# Shaping a nanobody against a CopY family regulator

The target is a CopY family transcriptional regulator, or possibly one domain of it, from an unclassified member of Candidatus Melainabacteria. Its site spans helices, strands and loops, mixing charged side chains with nonpolar ones.

Target sequence: MNTKQGNLENIILNALWNLEENYHEEINVANIQFKINVNNKKWAYTTVKTVLDRLVEKKLVTRVKQGKKYCYRSKISRESAGETAIKNLLKRYYNDNFSEFLRAIEKVKDENLLVTTR

Starting nanobody: DVQLVESGGGLVQAGGSLRVSCAASGRTSRILEMGWFRQAPGKEREFVAAINVKYGRTYYADSVKGRFTISRDSAKNTVYLQMNSLKPEDTAVYYCAAWKSRSYDDGDGSDEYDYWGQGTQVTVSS

The two are predicted to dock like this:
Amino acid sequence: MNTKQGNLENIILNALWNLEENYHEEINVANIQFKINVNNKKWAYTTVKTVLDRLVEKKLVTRVKQGKKYCYRSKISRESAGETAIKNLLKRYYNDNFSEFLRAIEKVKDENLLVTTR
Amino acid sequence: DVQLVESGGGLVQAGGSLRVSCAASGRTSRILEMGWFRQAPGKEREFVAAINVKYGRTYYADSVKGRFTISRDSAKNTVYLQMNSLKPEDTAVYYCAAWKSRSYDDGDGSDEYDYWGQGTQVTVSS
Repeated sequence: MNTKQGNLENIILNALWNLEENYHEEINVANIQFKINVNNKKWAYTTVKTVLDRLVEKKLVTRVKQGKKYCYRSKISRESAGETAIKNLLKRYYNDNFSEFLRAIEKVKDENLLVTTR
Repeated sequence: DVQLVESGGGLVQAGGSLRVSCAASGRTSRILEMGWFRQAPGKEREFVAAINVKYGRTYYADSVKGRFTISRDSAKNTVYLQMNSLKPEDTAVYYCAAWKSRSYDDGDGSDEYDYWGQGTQVTVSS
């Protein structure tokens, strides 16, 4: 089971989406590594590249050679990834009952507002 | 469920400019990228330019960098290709293409663009 690598996939995708939003000219492994290593995290270049290459194999990311280096771009949107996560939660914990799911969302929202406003 | 309609093709003299456009209609909410390809007679279809429809990030084939500009009307699912400093080698049928966001669930395993227009002819005379 690759739970740690699944988490790194999400971290890398979020970095990639952030870099894409901010109009970077080239997004290579080093750019992604730098983005995710803020706050004292220390993912190795080879680890980041391995996970990126897995995302390419899954067709969730594509790469193109520009000069001497590969440049990466997402093939899955943040919105689509989030919708999949929502669908999984709904199925797993709420038996596809939207009313119960929406009620749970409201409860989480109320708790989150109390935390963020203090 | 997505339809792409190109317009703006035509005949232009070498060194001239032309703008083509592509309007997307139908179930467009999942489109992540729109772009342009071209195919000259007897040649393989080749990538020209693409734009990410959410963030506006652009990509260009080396052969058109500095001469062509892809852009998008942010209020519409319409992309434009401004073609400047046209050369006879740019003569081709230009196709609009769109890429639907992939999903974790089914590992949608295609590198190909999902939707294609009918093409618009661009002819650059000497």

All structures and binding effects described here are computed, and none has been measured in an experiment. Residues are numbered sequentially along each chain, without an antibody numbering scheme. Every substitution is in the nanobody, and each variant is compared with the parent sequence, the best design up to that point.

## 1. Positions 101 and 104

What happens when Ser101 changes to Pro and Tyr104 to Leu, both in CDR3? Predicted binding is weaker, so the parent sequence stays. In the parent, Ser101 hydrogen-bonds to target Ser77, while Tyr104 bonds to target Asn10 and rests against Leu60, Ile76, Ala81 and Thr84. Both hydroxyls disappear, but the variant cannot be placed reliably on the target, leaving the cause open.

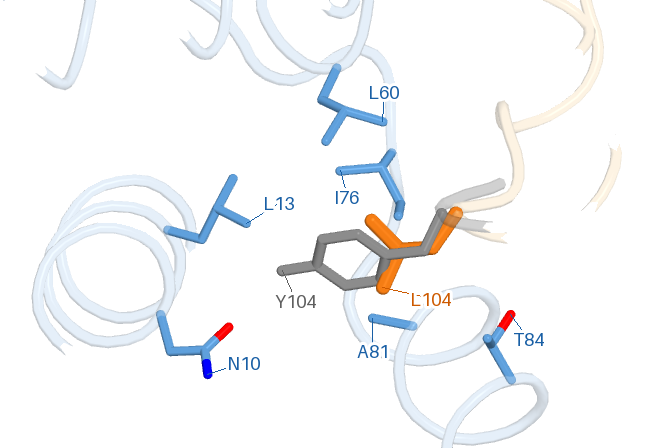
Tyr104 (gray) to Leu (orange), with target residues including Asn10, Leu60 and Ile76 in blue. Here and below, any dashes link polar atoms that lie close in one sampled model; the discussion ignores those that don't recur across predictions.

## 2. Positions 57, 101 and 102

How do Arg57 to Asn, Ser101 to Gly and Arg102 to His fare? Predicted affinity decreases sharply. The parent's Arg57, in CDR2, lies against target Glu20 and Ile27 and bonds to the Glu25 backbone. Its Arg102 makes backbone hydrogen bonds to target Lys75 and Ser80. Shorter side chains and a looser CDR3 might disturb both areas, though no dependable model shows how.

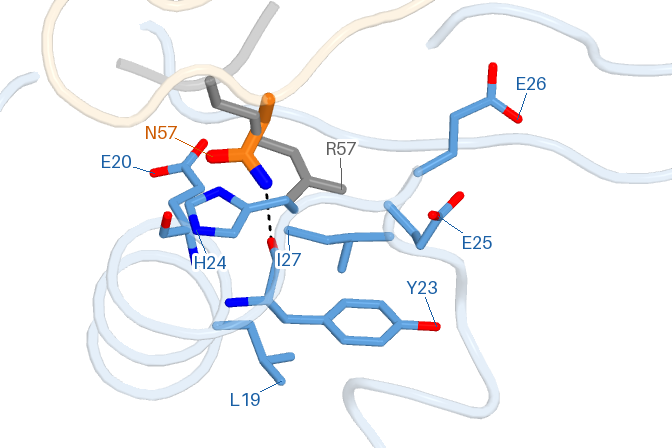
Arg57 to Asn near target Glu20, Glu25 and Ile27.

## 3. Positions 57 and 104

What if Arg57 to Asn is paired with Tyr104 to Leu? The pair is predicted to diminish binding. Asparagine lacks arginine's reach and charge beside acidic target Glu20, and leucine cannot hydrogen-bond to target Asn10. Either loss could matter, but the new contacts are uncertain.

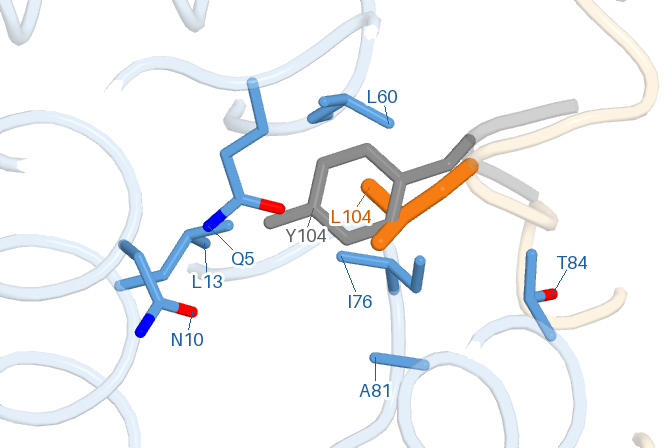
Tyr104 to Leu among target Asn10, Leu13, Leu60 and Ile76.

## 4. Positions 55 and 105

What follows from Tyr55 to Glu in CDR2 and Asp105 to Asn in CDR3? This variant is inferior by the score. Tyr55 lies against target Glu20 and Glu21, whereas glutamate brings a negative charge close to Glu20, suggesting repulsion. Position 105 only grazes the target before and after.

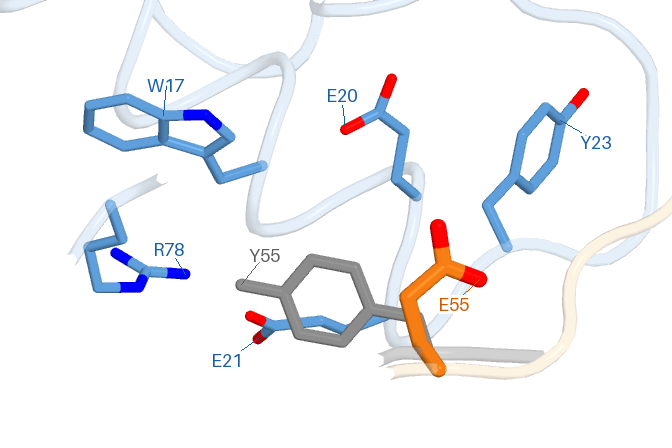
Tyr55 to Glu beside target Glu20 and Glu21.

## 5. Positions 55 and 103

How about Tyr55 to Arg with Ser103 to His? Predicted affinity decreases. The arginine forms a salt bridge with target Glu21 but also approaches positively charged target Arg78, which may offset the attraction. Position 103 stays in marginal contact.

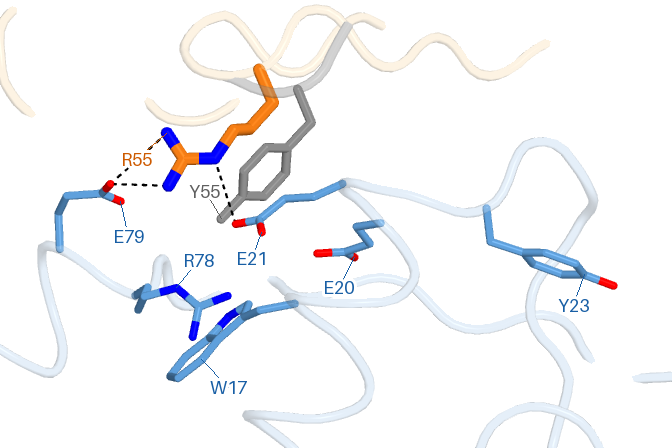
Tyr55 to Arg with target Glu20, Glu21 and Arg78.

## 6. Positions 32, 103 and 104

What do Leu32 to Pro, Ser103 to Asp and Tyr104 to Ile do together? They are predicted to be severely damaging. The parent's Leu32, in CDR1, touches target Lys75. Proline may distort that loop, and isoleucine may fit poorly where the tyrosine ring meets target Leu60 and Ile76. Without a trustworthy structure, both ideas are conjecture.

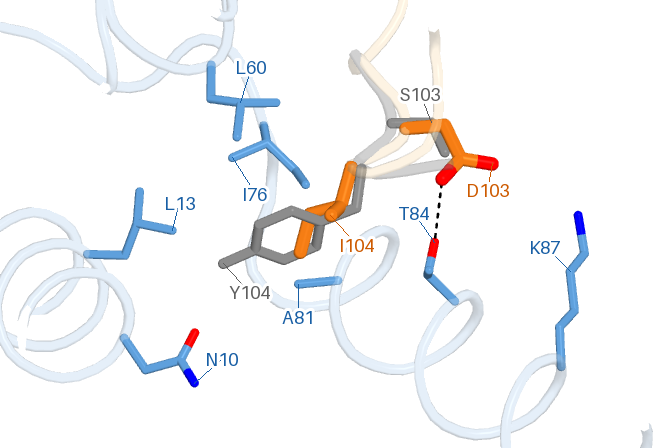
Tyr104 to Ile and Ser103 to Asp near target Leu60, Ile76 and Thr84.

## 7. Positions 99 and 101

Where do Trp99 to Phe and Ser101 to Gly lead? They are predicted to be tolerated, with about the same binding, and the parent sequence is kept. Phenylalanine takes over tryptophan's contact with target Lys75, while glycine gives up the hydrogen bonds to target Ser77. Those bonds seem dispensable here, although a new one from nanobody Lys65 to target Gln66 may compensate.

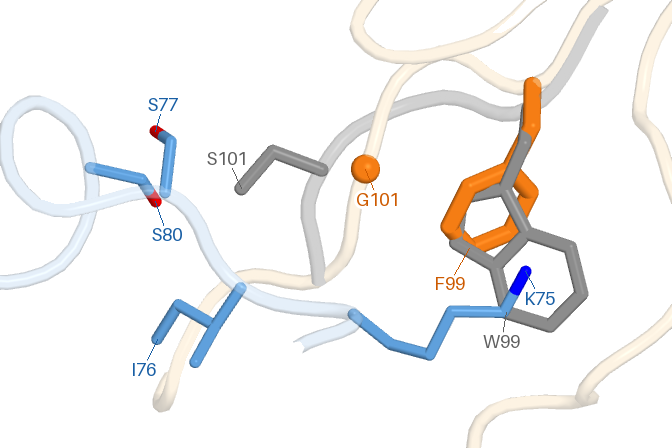
Ser101 to Gly and Trp99 to Phe by target Lys75 and Ser77.

## 8. Positions 59 and 104

What is the effect of Tyr59 to Glu with Tyr104 to His? Predicted binding is much weaker. The parent's Tyr59 leans on target Arg73, and its Tyr104 covers a largely nonpolar patch. Smaller, more polar replacements plausibly sacrifice that packing, though their placement is unresolved.

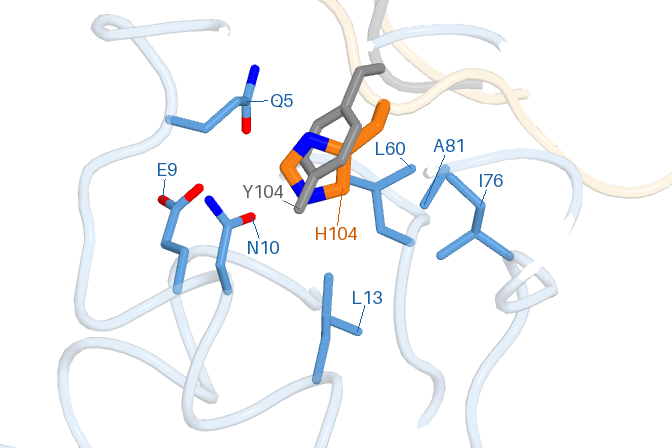
Tyr104 to His with target Asn10, Leu60 and Ile76.

## 9. Positions 55 and 102

How does the design respond to Tyr55 to Leu and Arg102 to Trp? It is far inferior by the score, and no convincing complex emerges. A bulky tryptophan may not fit where Arg102 runs along target Lys75, but the change beside target Glu20 and Glu21 could also contribute.

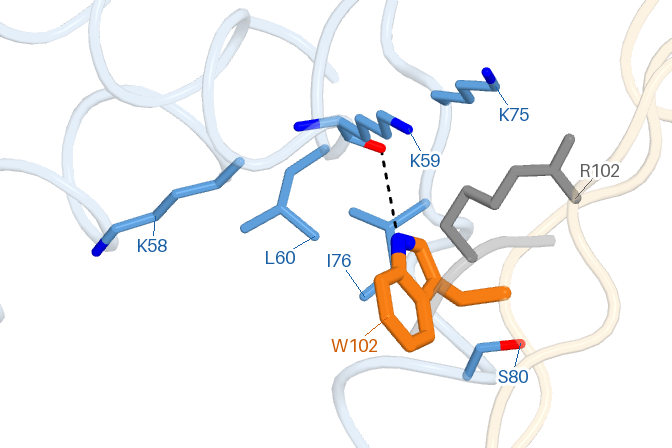
Arg102 to Trp near target Lys75, Ile76 and Ser80.

## 10. Positions 57, 104 and 113

What comes of Arg57 to Glu, Tyr104 to Asp and Tyr113 to Ile? Predicted affinity decreases greatly. The new binding mode is unclear, but the parent's arrangement would put Glu57 beside acidic target Glu20 and Asp104 on a nonpolar surface, both likely unfavorable. Tyr113 has only a glancing contact with target Arg73 to lose.

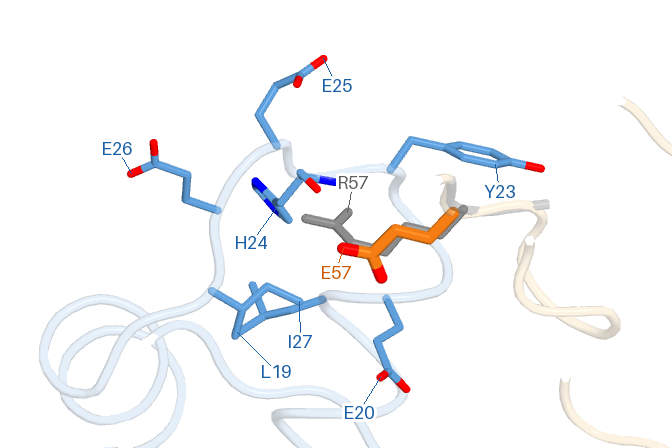
Arg57 to Glu, overlaid on the parent's pose, near target Glu20, Glu25 and Ile27.

## 11. Positions 32 and 55

What happens with Leu32 to Tyr and Tyr55 to Ser? The pair is predicted to boost binding, and this variant becomes the parent sequence. Where leucine meets just target Lys75, Tyr32 lies along Ser74 through Ser77 and hydrogen-bonds to Ser74 and the Ile76 backbone. Ser55 still touches target Glu20 and Glu21. Nanobody Ser110 also gains a backbone hydrogen bond, and Asp111 a salt bridge, to target Lys75. Tyr32 offers a plausible explanation, though neither substitution is tested alone.

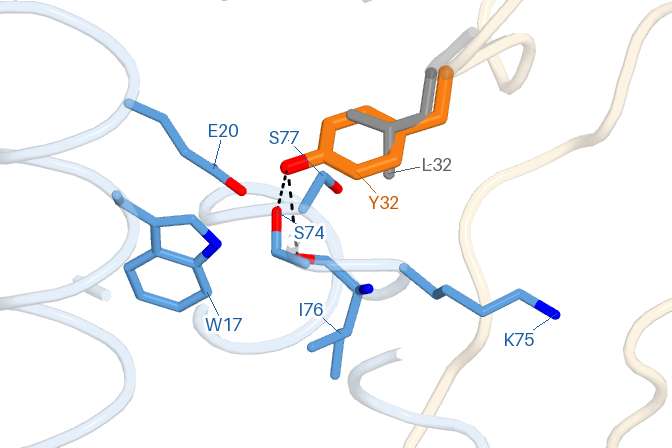
Leu32 to Tyr alongside target Ser74 through Ser77.

## 12. Positions 32 and 105

How do Tyr32 to Leu and Asp105 to Ser compare with the new parent? Predicted binding is far weaker. Leucine still touches target Lys75 through Ser77 but cannot make tyrosine's hydrogen bonds. Serine loses the salt bridge that Asp105 makes to target Lys87 in this parent. Both losses probably count.

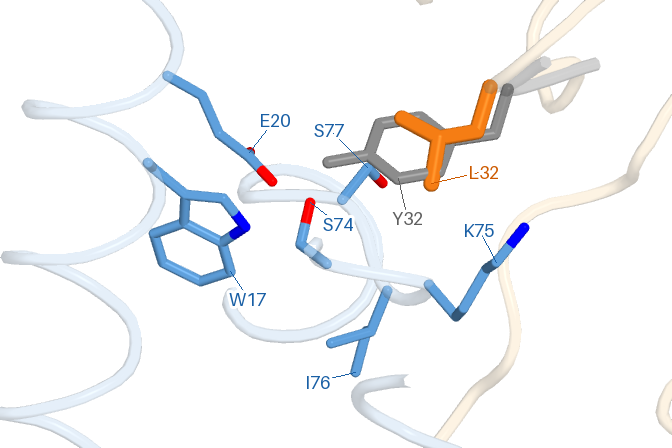
Tyr32 to Leu beside target Ser74, Lys75 and Ile76.

## 13. Positions 33 and 111

What if Glu33 changes to Asp and Asp111 to Val? The combination is predicted to be very damaging. In the parent, Glu33 forms a salt bridge with target Arg73, and Asp111 pairs with target Lys59 and Lys75. The shorter acid may not reach, and valine has no charge, although the resulting model is too uncertain to confirm either explanation.

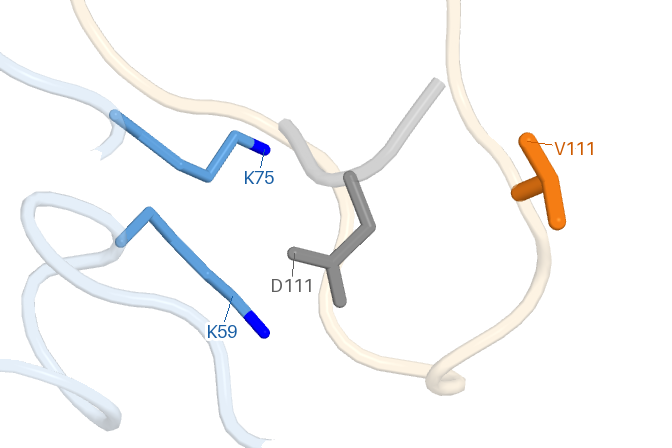
Asp111 to Val, overlaid on the parent's pose, with target Lys59 and Lys75.

## 14. Positions 99, 108 and 110

Where do Trp99 to Tyr, Asp108 to Asn and Ser110 to Thr take the design? Predicted affinity increases, and all three join the parent sequence. Tyr99 keeps the packing against target Lys75, Thr110 keeps its backbone hydrogen bond to that lysine, and position 108 still has no lasting contact. The backbone of nanobody Asp111 gains a bond to target Lys75, but the substituted residues' own contacts do not explain the improvement.

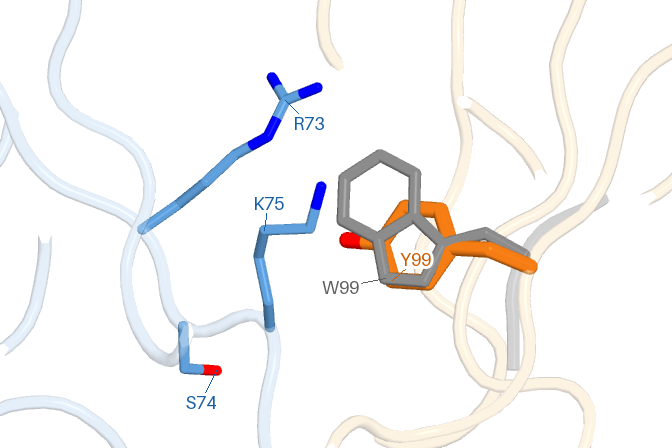
Trp99 to Tyr near target Arg73, Ser74 and Lys75.

## 15. Positions 109 and 110

What results from Gly109 to Asp and Thr110 to Asp? The variant is inferior by the score. Asp109, like the glycine, only brushes target Lys59, and Asp110 loses the backbone bond to target Lys75. Neither acid forms a salt bridge, so the added charges may simply unsettle the loop.

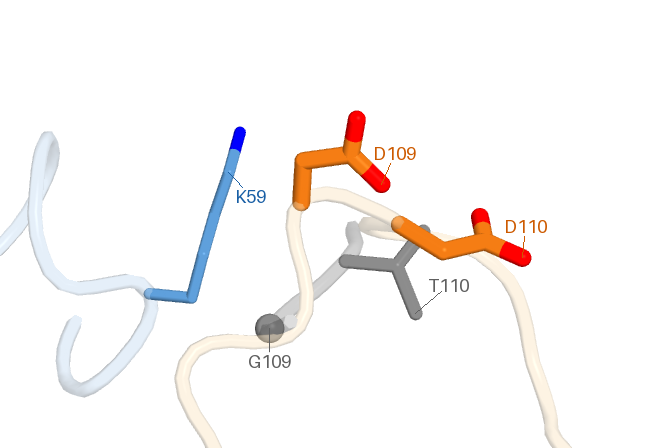
Thr110 to Asp and Gly109 to Asp with target Lys59.

## 16. Positions 32, 105 and 110

How do Tyr32 to Phe, Asp105 to Glu and Thr110 to Phe perform? They are predicted to diminish binding greatly. Phe32 preserves the packing along target Ser74 through Ser77 but, lacking a hydroxyl, loses the hydrogen bonds. Glu105 drops the salt bridge to target Lys87 despite keeping its charge, and Phe110 loses the backbone bond to target Lys75. Precise polar geometry appears to matter, though the three effects cannot be separated.

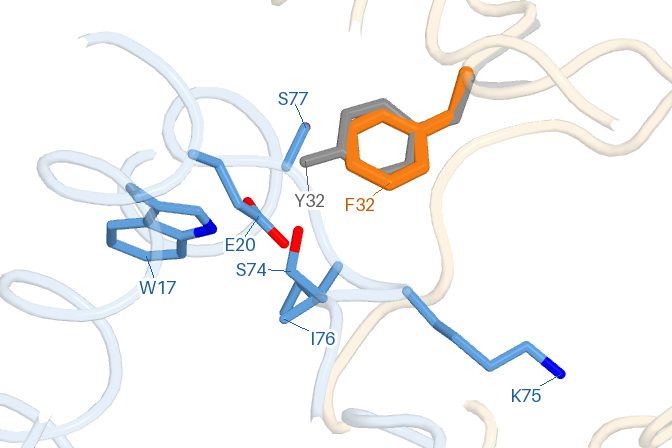
Tyr32 to Phe by target Ser74, Ile76 and Ser77.

## 17. Positions 57, 99 and 110

What about Arg57 to Lys, Tyr99 to His and Thr110 to Arg? Predicted binding is weaker. Lys57 reproduces arginine's contacts, and His99 adds a hydrogen bond to target Lys75. Arg110, however, loses the backbone bond to that lysine and brings positive charge toward target Lys59, making it the likeliest cause.

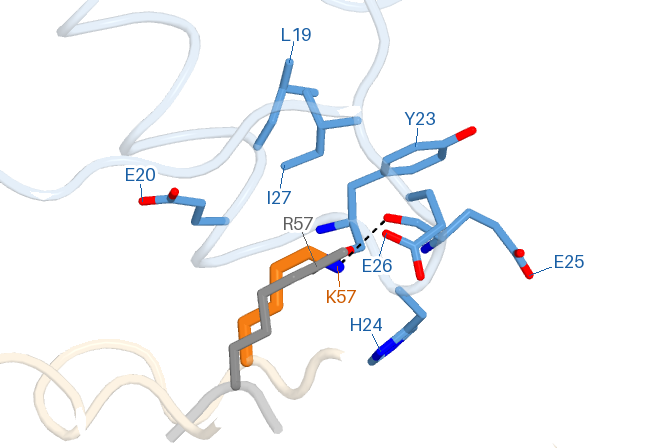
Arg57 to Lys near target Glu20, Tyr23, Glu25 and Ile27.

## 18. Positions 102 and 111

What do Arg102 to Asp and Asp111 to Gln bring? Predicted affinity decreases steeply. Asp102 loses the backbone bonds to target Lys75 and Ser80, suggesting that arginine helps position the loop despite sharing the lysine's charge. Gln111 keeps its backbone bond to target Lys75 but forfeits the salt bridge to Lys59.

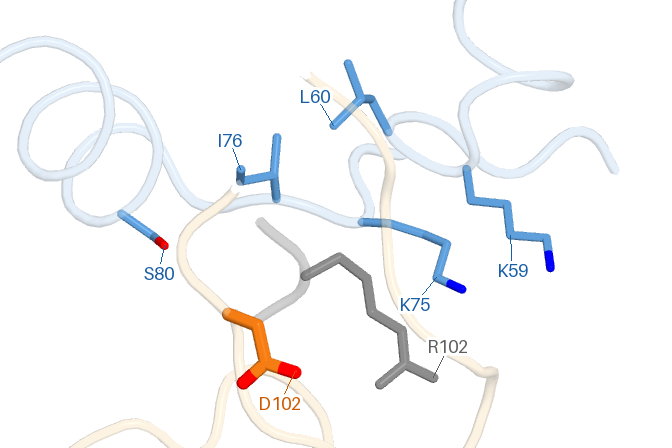
Arg102 to Asp with target Lys75, Ile76 and Ser80.

## What the target wants from a binder

The best design is variant 14, which carries Leu32 to Tyr, Tyr55 to Ser, Trp99 to Tyr, Asp108 to Asn and Ser110 to Thr. Its predicted binding is far stronger than the starting nanobody's, and its interface is modeled with moderate confidence.

Final nanobody: DVQLVESGGGLVQAGGSLRVSCAASGRTSRIYEMGWFRQAPGKEREFVAAINVKSGRTYYADSVKGRFTISRDSAKNTVYLQMNSLKPEDTAVYYCAAYKSRSYDDGNGTDEYDYWGQGTQVTVSS

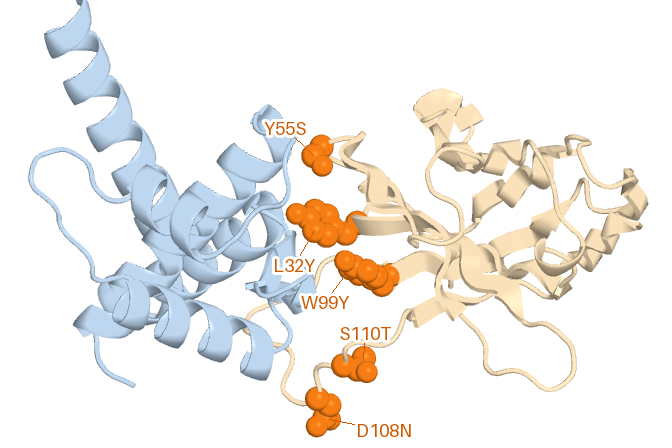
The final complex, with the target pale blue, the nanobody pale orange and side chains that differ from the start as orange spheres.

The predictions favor a binder that gathers around target Lys75 and its neighbors. On the nanobody, that means a tyrosine at 32 for both packing and hydrogen bonds, an aromatic ring at 99, and backbone bonds from Arg102, Thr110 and Asp111.

Around this center, they favor well-placed charges: nanobody Arg30, Glu33, Asp105 and Asp111 pair with target Glu83, Arg73, Lys87 and Lys59, respectively. A long, positive side chain at 57 suits the region around target Glu20, a small neutral serine is accommodated at 55, and Tyr104 covers target Leu13, Leu60, Ile76 and Thr84.

The predictions disfavor either charge at nanobody position 55, bulky or charged residues at 110, and replacement of Arg102 or Tyr104. Even swapping one acid for another at 33 or 105 calls for caution. Because every variant combines substitutions, these preferences are inferred from patterns across the variants.